# Fitting a minibinder to a charged surface on terminase

This site on terminase mixes lysines and acidic residues with aromatic rings, prolines and aliphatic side chains. A binder has to cover the greasy parts while compensating any charged group it takes out of water. Here a 66-residue minibinder is mutated, and each candidate is built on and compared with the best design so far, the current lead. All structures and binding outcomes are computed predictions, not laboratory measurements.

Target sequence: MLSPARRHRMRIQAETETQRNANPLRHATGYEQMLVKLNEDKRRLKKIHSVERKAELKRQLLPDYLPWIAGVMNSGRGAQDAIVMTVMIWRLDTGDVNGALEIARYALQHDLVPPDGFKRDSLPYLLAEEVASAATRAWTAKEAIDIAPLLETIRLTDAEDMPDQVRAKLHKIAGYAYRDAGGTLEAMNHLKRALQLHEGCGVKKDIERLATAMKKQAQASR

Starting binder: MEEKVTLREAARRLGFDDQDYEYFLERFEDMVPDPDAEEPLEELEEEFRDFFEYYFARREFYRNRV

Predicted structure:
């Protein structure tokens, strides 16, 4: 764990270098030092086969990056940043969807490129797919799902082009999250949207069951 | 003549190797309830070609992800 003095210095370096990196001639030694650390941490992760054990290590590593992230979020002018984008993904891998969305709002505003082989126009797709996958993992594990970050992801990506199957996945899990929370009307709306986007996504019977339950609730209230 | 294939075979015909297909399934198995069903090739290509091409163009992210 970094000392308080090292955390402060790292944050100031990130703030300063983000501002300088708007000028191509000032590509920062602090950023290069963070890349060295990131590559070392990736090498440790590559030695782990278990997804669950990777996530455990990521949770231990993520605090080391917090001062850099804070510096970029506070003072960033949209320079491309592999540290920021990797931390966004690791926050999703560890179930911190709200922390990932903090970065995602900045990344969408500034057209940041996702790491390793993604093109600039792929960030909305990546965000929708990764948020939907993280929520689906939590749902399958019988964990509670925060609905608010699902709705924010939908709003952030609604105007963006992506394959219908990806958008459908996001609406499908939002629908199930609402169903589990007792929001029957909202569940119906999201599941119908998922079906409209991808007929084969497997929600038809769940829509029918919800419709039947809504009828019975209305009759019982008379 | 209607040729029936699995989704994996349709992906192969679109140029995706088995490793790419496995990364796809890992993330979208819940969106393909029966990936082993044989369906008409033309229907699978119509439904999945653009999606697979979109996904395949980004395969290095999934291959290098840690």
């Amino acid at each position: 764990m970094l000392s308080p003095a090292r955390r402060h210095r790292m944050r100031i370096q990130a703030e300063t270098e983000t501002q300088r990196n708007a000028n191509p001639l000032r590509h920062a030694t602090g950023y290069e030092q963070m890349l060295v650390k990131l590559n070392e941490d990736k090498r440790r992760l590559k030695k782990i086969h278990s997804v669950e054990r990777k996530a455990e290590l990521k949770r231990q590593l993520l605090p080391d990056y917090l001062p850099w992230i804070a510096g970029v979020m506070n003072s960033g002018r949209g320079a491309q940043d592999a540290i920021v984008m990797t931390v966004m993904i690791w926050r999703l891998d560890t179930g911190d969807v709200n922390g990932a969305l903090e970065i995602a709002r900045y990344a969408l505003q500034h057209d940041l490129v996702p790491p390793d082989g993604f093109k600039r126009d792929s960030l909305p797709y990546l965000l929708a797919e990764e948020v939907a996958s993280a929520a689906t993992r939590a749902w399958t594990a019988k964990e509670a799902i925060d609905i608010a970050p699902l709705l924010e992801t939908i709003r952030l990506t609604d105007a963006e082009d992506m394959p219908d199957q990806v958008r459908a996945k996001l609406h499908k899990i939002a629908g199930y999250a609402y169903r589990d929370a007792g929001g029957t009307l909202e569940a119906m709306n999201h599941l119908k949207r998922a079906l409209q986007l991808h007929e084969g996504c497997g929600v038809k019977k769940d829509i029918e069951r919800l419709a039947t339950a809504m009828k019975k609730q209305a009759q019982a209230s008379r | 003549m209607e040729e029936k294939v699995t989704l994996r075979e349709a992906a192969r015909r679109l140029g995706f190797d088995d490793q790419d297909y496995e990364y796809f399934l890992e993330r979208f198995e819940d969106m393909v309830p029966d990936p082993d069903a044989e369906e008409p090739l033309e229907e699978l290509e119509e439904e999945f070609r653009d999606f697979f091409e979109y996904y395949f163009a980004r395969r290095e992210f999934y291959r290098n992800r840690v």

## 1. R65D

R65D, in the binder's tail, is predicted to disfavor binding. Arg65 forms salt bridges with target Asp93 and Glu130, whereas aspartate only grazes target Lys54. A short, negative side chain probably cannot satisfy this acidic pair. The starting design remains the current lead.

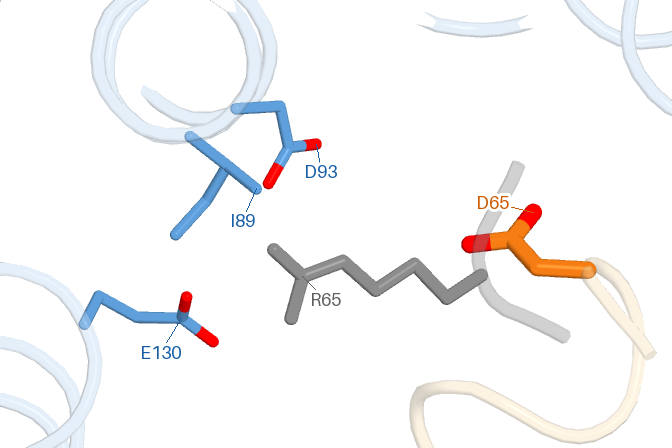
R65D, with the old side chain in gray, the new one in orange, and target Ile89, Asp93 and Glu130 in blue. Throughout, dashed lines are the polar contacts of just the one model drawn; the description keeps to bonds found in a majority of the models.

## 2. R58H

The predicted binding call for R58H, in helix 3, is a gain. Histidine gives up arginine's salt bridge to target Asp121, but still lies against target Phe118, Ser122 and Tyr125 and hydrogen-bonds to Ser122. It also meets target Lys119 and bonds to its backbone. A compact, largely neutral ring may suit that lysine's surroundings better. R58H is carried forward.

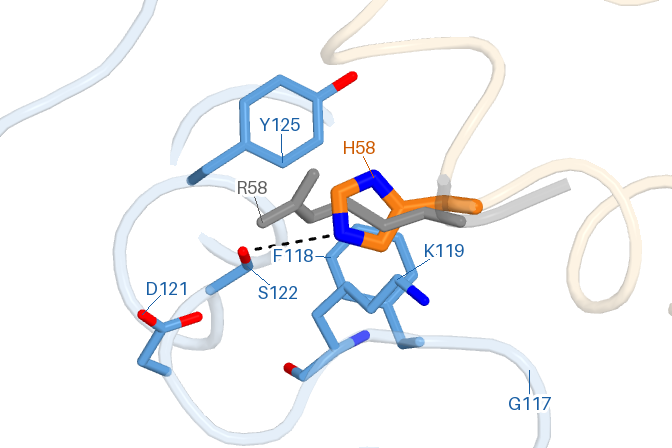
R58H beside target Phe118, Lys119, Asp121, Ser122 and Tyr125.

## 3. M31I, F51L and Y54S

The binder carrying M31I, F51L and Y54S is expected to underperform the current lead. In helix 2, Ile31 trades target Ala168 for Gln165. In helix 3, Leu51 loses target Val166, and Ser54 loses target Ser122 and Tyr125. Removing the aromatic rings plausibly thins the packing, though this candidate cannot apportion blame.

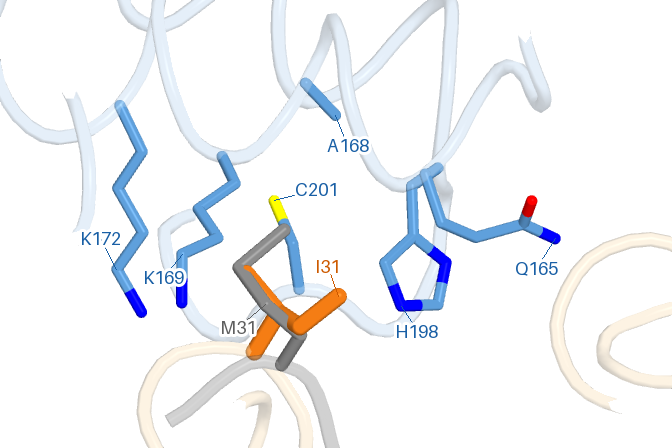
M31I among target Gln165, Ala168, Lys169 and His198.

## 4. Y54S

Y54S alone strongly disfavors predicted binding. Tyr54 rests against target Tyr125 and Pro163 and hydrogen-bonds to Ser122, while serine hardly reaches the surface. The penalty exceeds that of candidate 3, so the accompanying mutations there seem to soften it, for reasons the contacts leave unclear.

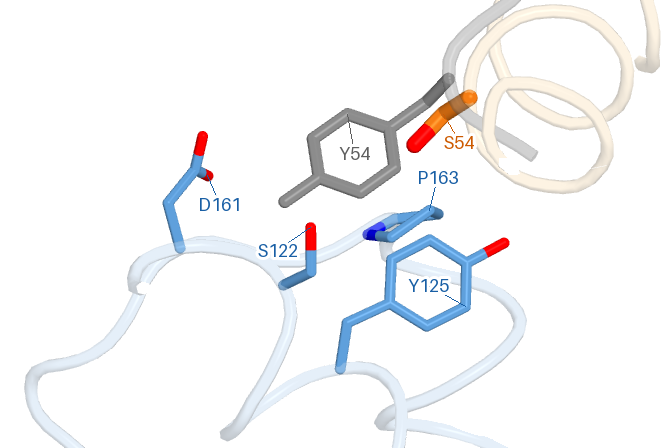
Y54S near target Ser122, Tyr125 and Pro163.

## 5. E47S, F61Q and R65L

For E47S, F61Q and R65L together, the computed call is a large loss. Ser47 keeps a backbone hydrogen bond with target Gln165 but leaves His198. Where Phe61 touches target Pro115, Gly117, Phe118 and Leu126, glutamine retains only Phe118. Leu65 exchanges arginine's salt bridges for packing against target Ile89 and Phe118. Lost ring contacts and lost charge pairing may both contribute.

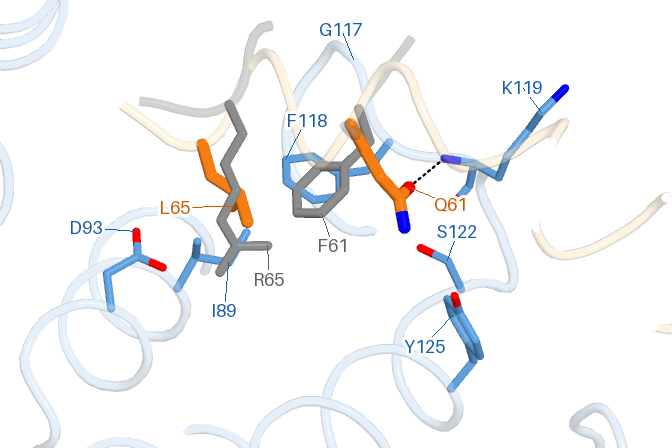
F61Q and R65L with target Ile89, Asp93, Gly117 and Phe118.

## 6. A57E, F61K and V66A

With A57E, F61K and V66A, the binder falls far behind the current lead in modelled binding. Glu57 gains a salt bridge to target Lys119, but Lys61 holds only target Phe118, and Ala66 loses target Lys46 and shifts its backbone hydrogen bond from target Lys58 to Trp90. The new ion pair apparently cannot repay the lost packing.

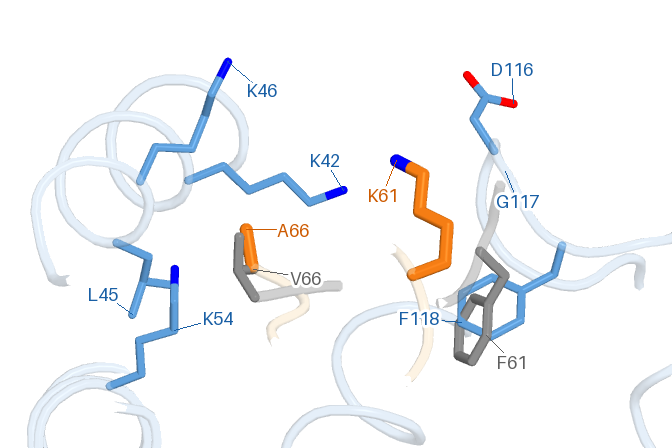
V66A and F61K near target Lys42, Leu45, Lys46 and Phe118.

## 7. F61N

F61N, in helix 3, is predicted to weaken binding sharply. Asparagine keeps only target Phe118 from the ring's partners, and binder Tyr54 and His58 lose their hydrogen bonds to target Ser122. The ring may help seat this whole stretch of helix.

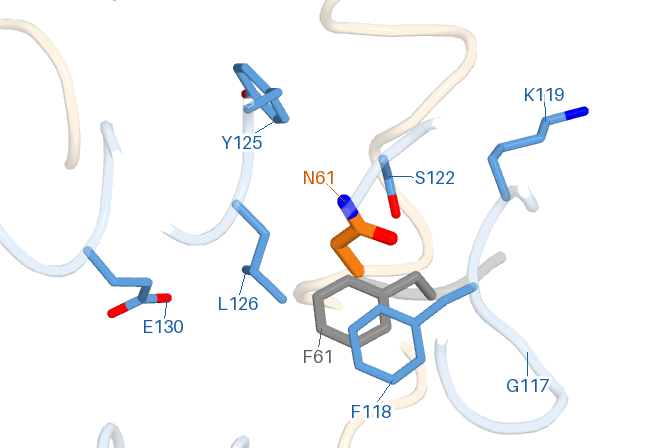
F61N beside target Gly117, Phe118, Ser122 and Leu126.

## 8. F61L

The predicted call for F61L is a large loss. Leucine is hydrophobic, yet it too keeps target Phe118 while losing Pro115, Gly117 and Leu126. This suggests that the position needs the reach and flat face of an aromatic ring, beyond mere greasiness.

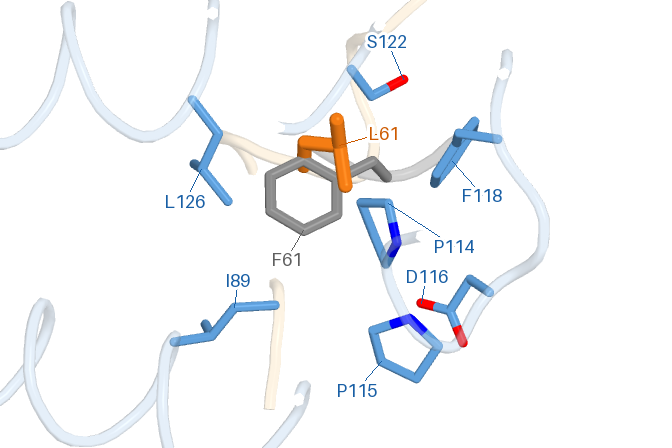
F61L with target Pro115, Phe118 and Leu126.

## 9. M31W, Y54I and Y55F

The candidate bearing M31W, Y54I and Y55F trails the current lead by a wide computed margin. Trp31 picks up target Gln165 but loses Ala168, Cys201 and the backbone hydrogen bond with His198, while neighboring binder Asp30 loses its salt bridge to target Lys169. Ile54 still packs but cannot hydrogen-bond to target Ser122, and position 55 stays peripheral. Bulk at 31 and the missing hydroxyl at 54 are both plausible causes.

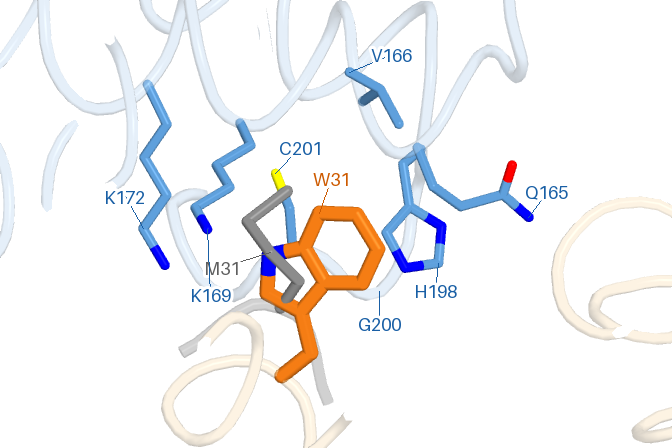
M31W among target Gln165, Lys169, His198 and Cys201.

## 10. R27Y, M31R and Y62L

Together, R27Y, M31R and Y62L heavily disfavor predicted binding. The variant has no reliable placement, so its contacts are unknown. In the current lead, Arg27 pairs with target Glu129 and Glu130, Tyr62 hydrogen-bonds to target Glu129, and Met31 lies against target Lys169. The mutations may leave those acids unsatisfied while putting positive charge beside a lysine.

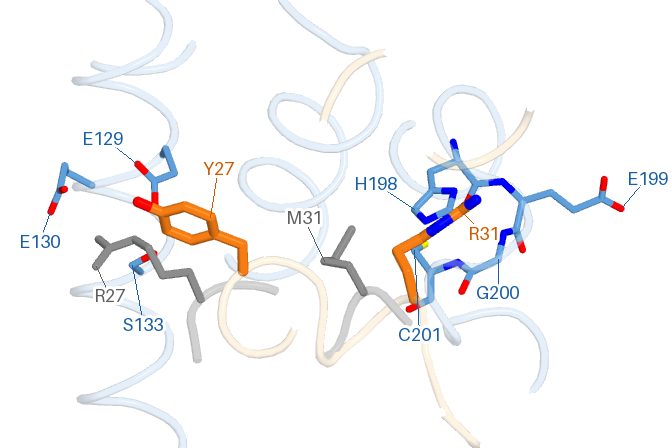
M31R and R27Y, overlaid on the earlier design's pose, near target Glu129, Glu130 and His198.

## 11. Y54A

For Y54A, the modelled result is a large loss. Alanine touches target Pro163 but gives up the Tyr125 packing and Ser122 hydrogen bond. As with serine, the side chain seems too short to span this patch.

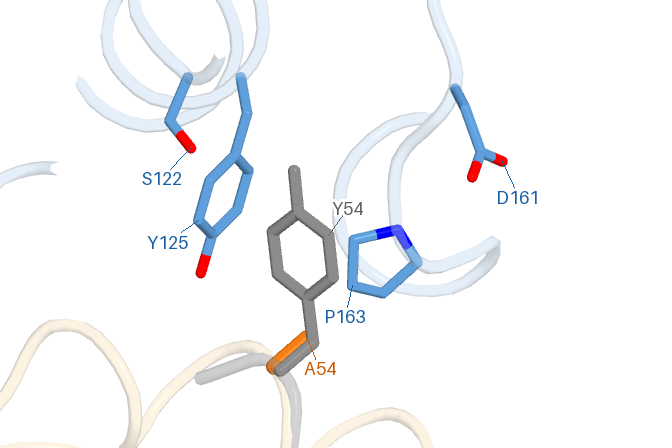
Y54A near target Ser122, Tyr125 and Pro163.

## 12. M31I

Carrying M31I alone, the binder roughly matches the current lead in predicted binding. Isoleucine preserves contact with target Lys169, His198 and Cys201 and swaps Ala168 for Gln165. A similarly sized hydrophobic residue appears to serve equally well, but the mutation is not kept.

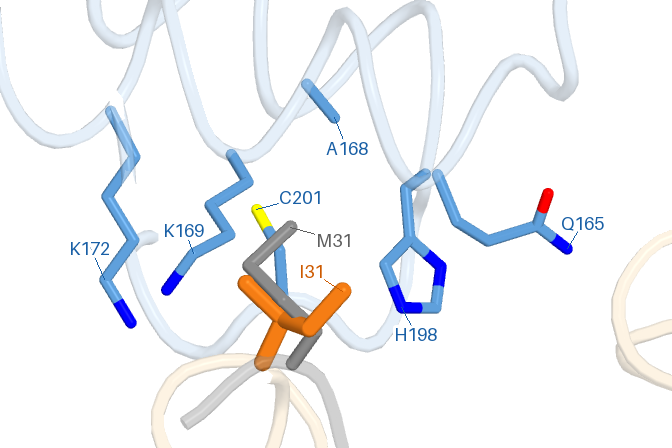
M31I beside target Gln165, Lys169, His198 and Cys201.

## 13. E47V, H58Y and V66M

Combining E47V, H58Y and V66M is expected to impair binding severely. No trustworthy bound arrangement emerges, so any explanation is tentative. The larger Tyr58 may not fit where histidine bonds to target Lys119 and Ser122, Met66 may crowd target Leu45, and Val47 removes a polar group beside target His198.

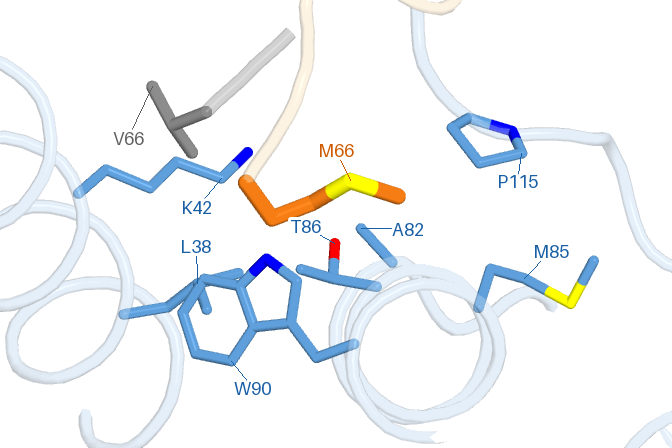
V66M, superimposed on the earlier design's pose, with target Leu38, Lys42, Met85 and Trp90.

## 14. V66Q

The computed call for V66Q, at the binder's C-terminus, is a loss. Glutamine keeps valine's packing against target Lys42, Leu45 and Lys46, and adds hydrogen bonds to target Lys54 and the Lys46 backbone. Elsewhere, binder His58 slips off target Tyr125. These contacts do not clearly explain the result, though stripping water from an amide may cost more than its new bonds return.

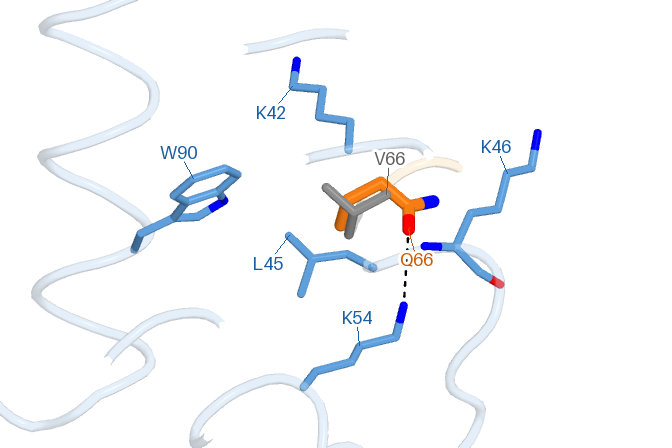
V66Q among target Lys42, Leu45, Lys46 and Lys54.

## 15. A57E

The A57E binder is predicted to perform about as well as the current lead. Alanine only brushes target Gly117 and Lys119. Glutamate leans on Lys119, without the salt bridge seen in candidate 6. The mutation is not kept, but its neutrality points to F61K, V66A or both as the source of that earlier loss.

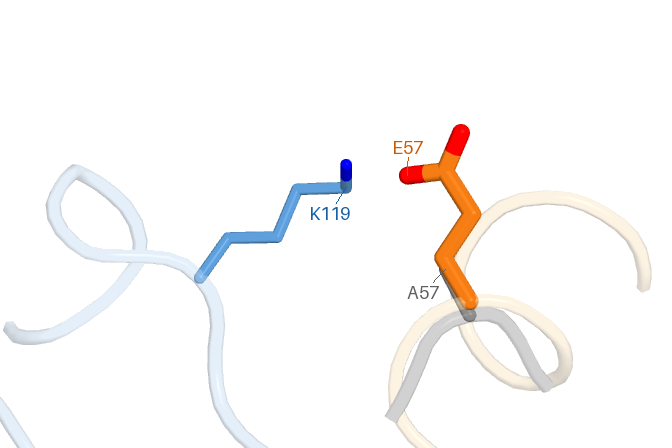
A57E next to target Lys119.

## 16. M31I, F51L and Y54A

M31I, F51L and Y54A jointly disfavor modelled binding. Ile31 lacks methionine's backbone hydrogen bond with target His198, Leu51 loses target Val166, and Ala54 loses the bond to target Ser122. The drop is milder than for Y54A alone, perhaps because alanine here reaches target Tyr125 as well as Pro163.

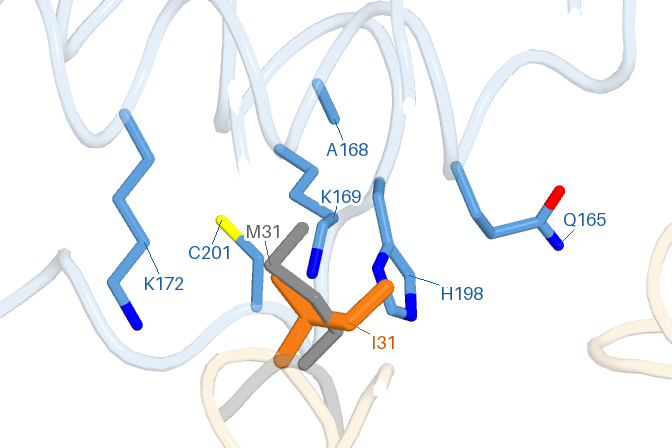
M31I with target Gln165, Ala168, Lys169 and His198.

## 17. M31Q, F51L and F61Y

The predicted call for M31Q, F51L and F61Y is a gain. Tyr61 keeps phenylalanine's packing partners and adds a hydrogen bond to target Glu130. Gln31 gives up target Ala168 and Cys201 but stays against Lys169 and hydrogen-bonds to His198, while Leu51 again loses target Val166. Adding a polar bond without sacrificing the ring at 61 is an appealing explanation, but none of these mutations is tested alone. All three are carried forward.

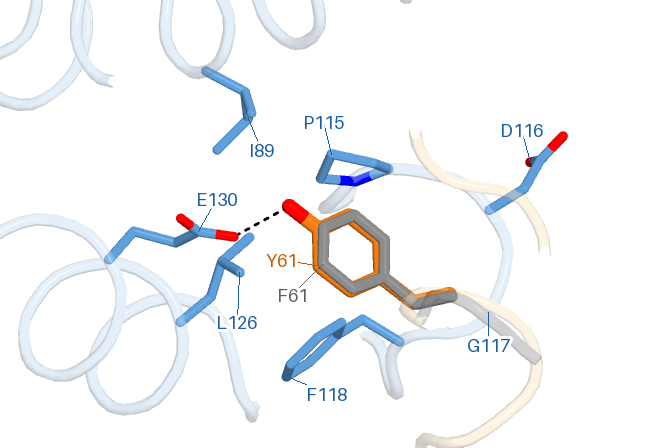
F61Y among target Pro115, Gly117, Phe118, Leu126 and Glu130.

## What this target wants

The best design is candidate 17, which combines M31Q, F51L, R58H and F61Y. Its interface is modelled confidently, and it is predicted to bind far better than the starting design.

Final binder: MEEKVTLREAARRLGFDDQDYEYFLERFEDQVPDPDAEEPLEELEEEFRDLFEYYFAHREYYRNRV

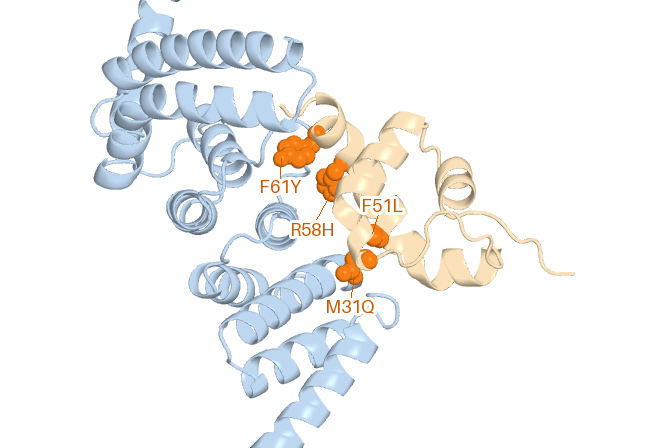
The final complex, with the target in pale blue, the binder in pale orange, and side chains that differ from the start as orange spheres.

The predictions favor a row of rings along binder helix 3, each combining packing with hydrogen bonding. Tyrosine at 54 spans target Ser122, Tyr125 and Pro163, histidine at 58 fits beside target Lys119, and tyrosine or phenylalanine at 61 covers the patch around target Phe118 and Leu126.

Around that row, they favor arginine at 65 for target Asp93 and Glu130, and valine at 66 against target Leu45. Binder Arg27 and Tyr62 engage target Glu129, and binder Asp30 pairs with target Lys169, though their individual contributions are untested. Position 31 accepts medium-sized methionine, isoleucine or, in the final combination, glutamine, and that combination also accommodates leucine at 51.

The predictions argue against small residues at 54, nonaromatic ones at 61, an acid at 65 and glutamine at 66. Extra polar contacts look most promising when the aromatic packing stays intact.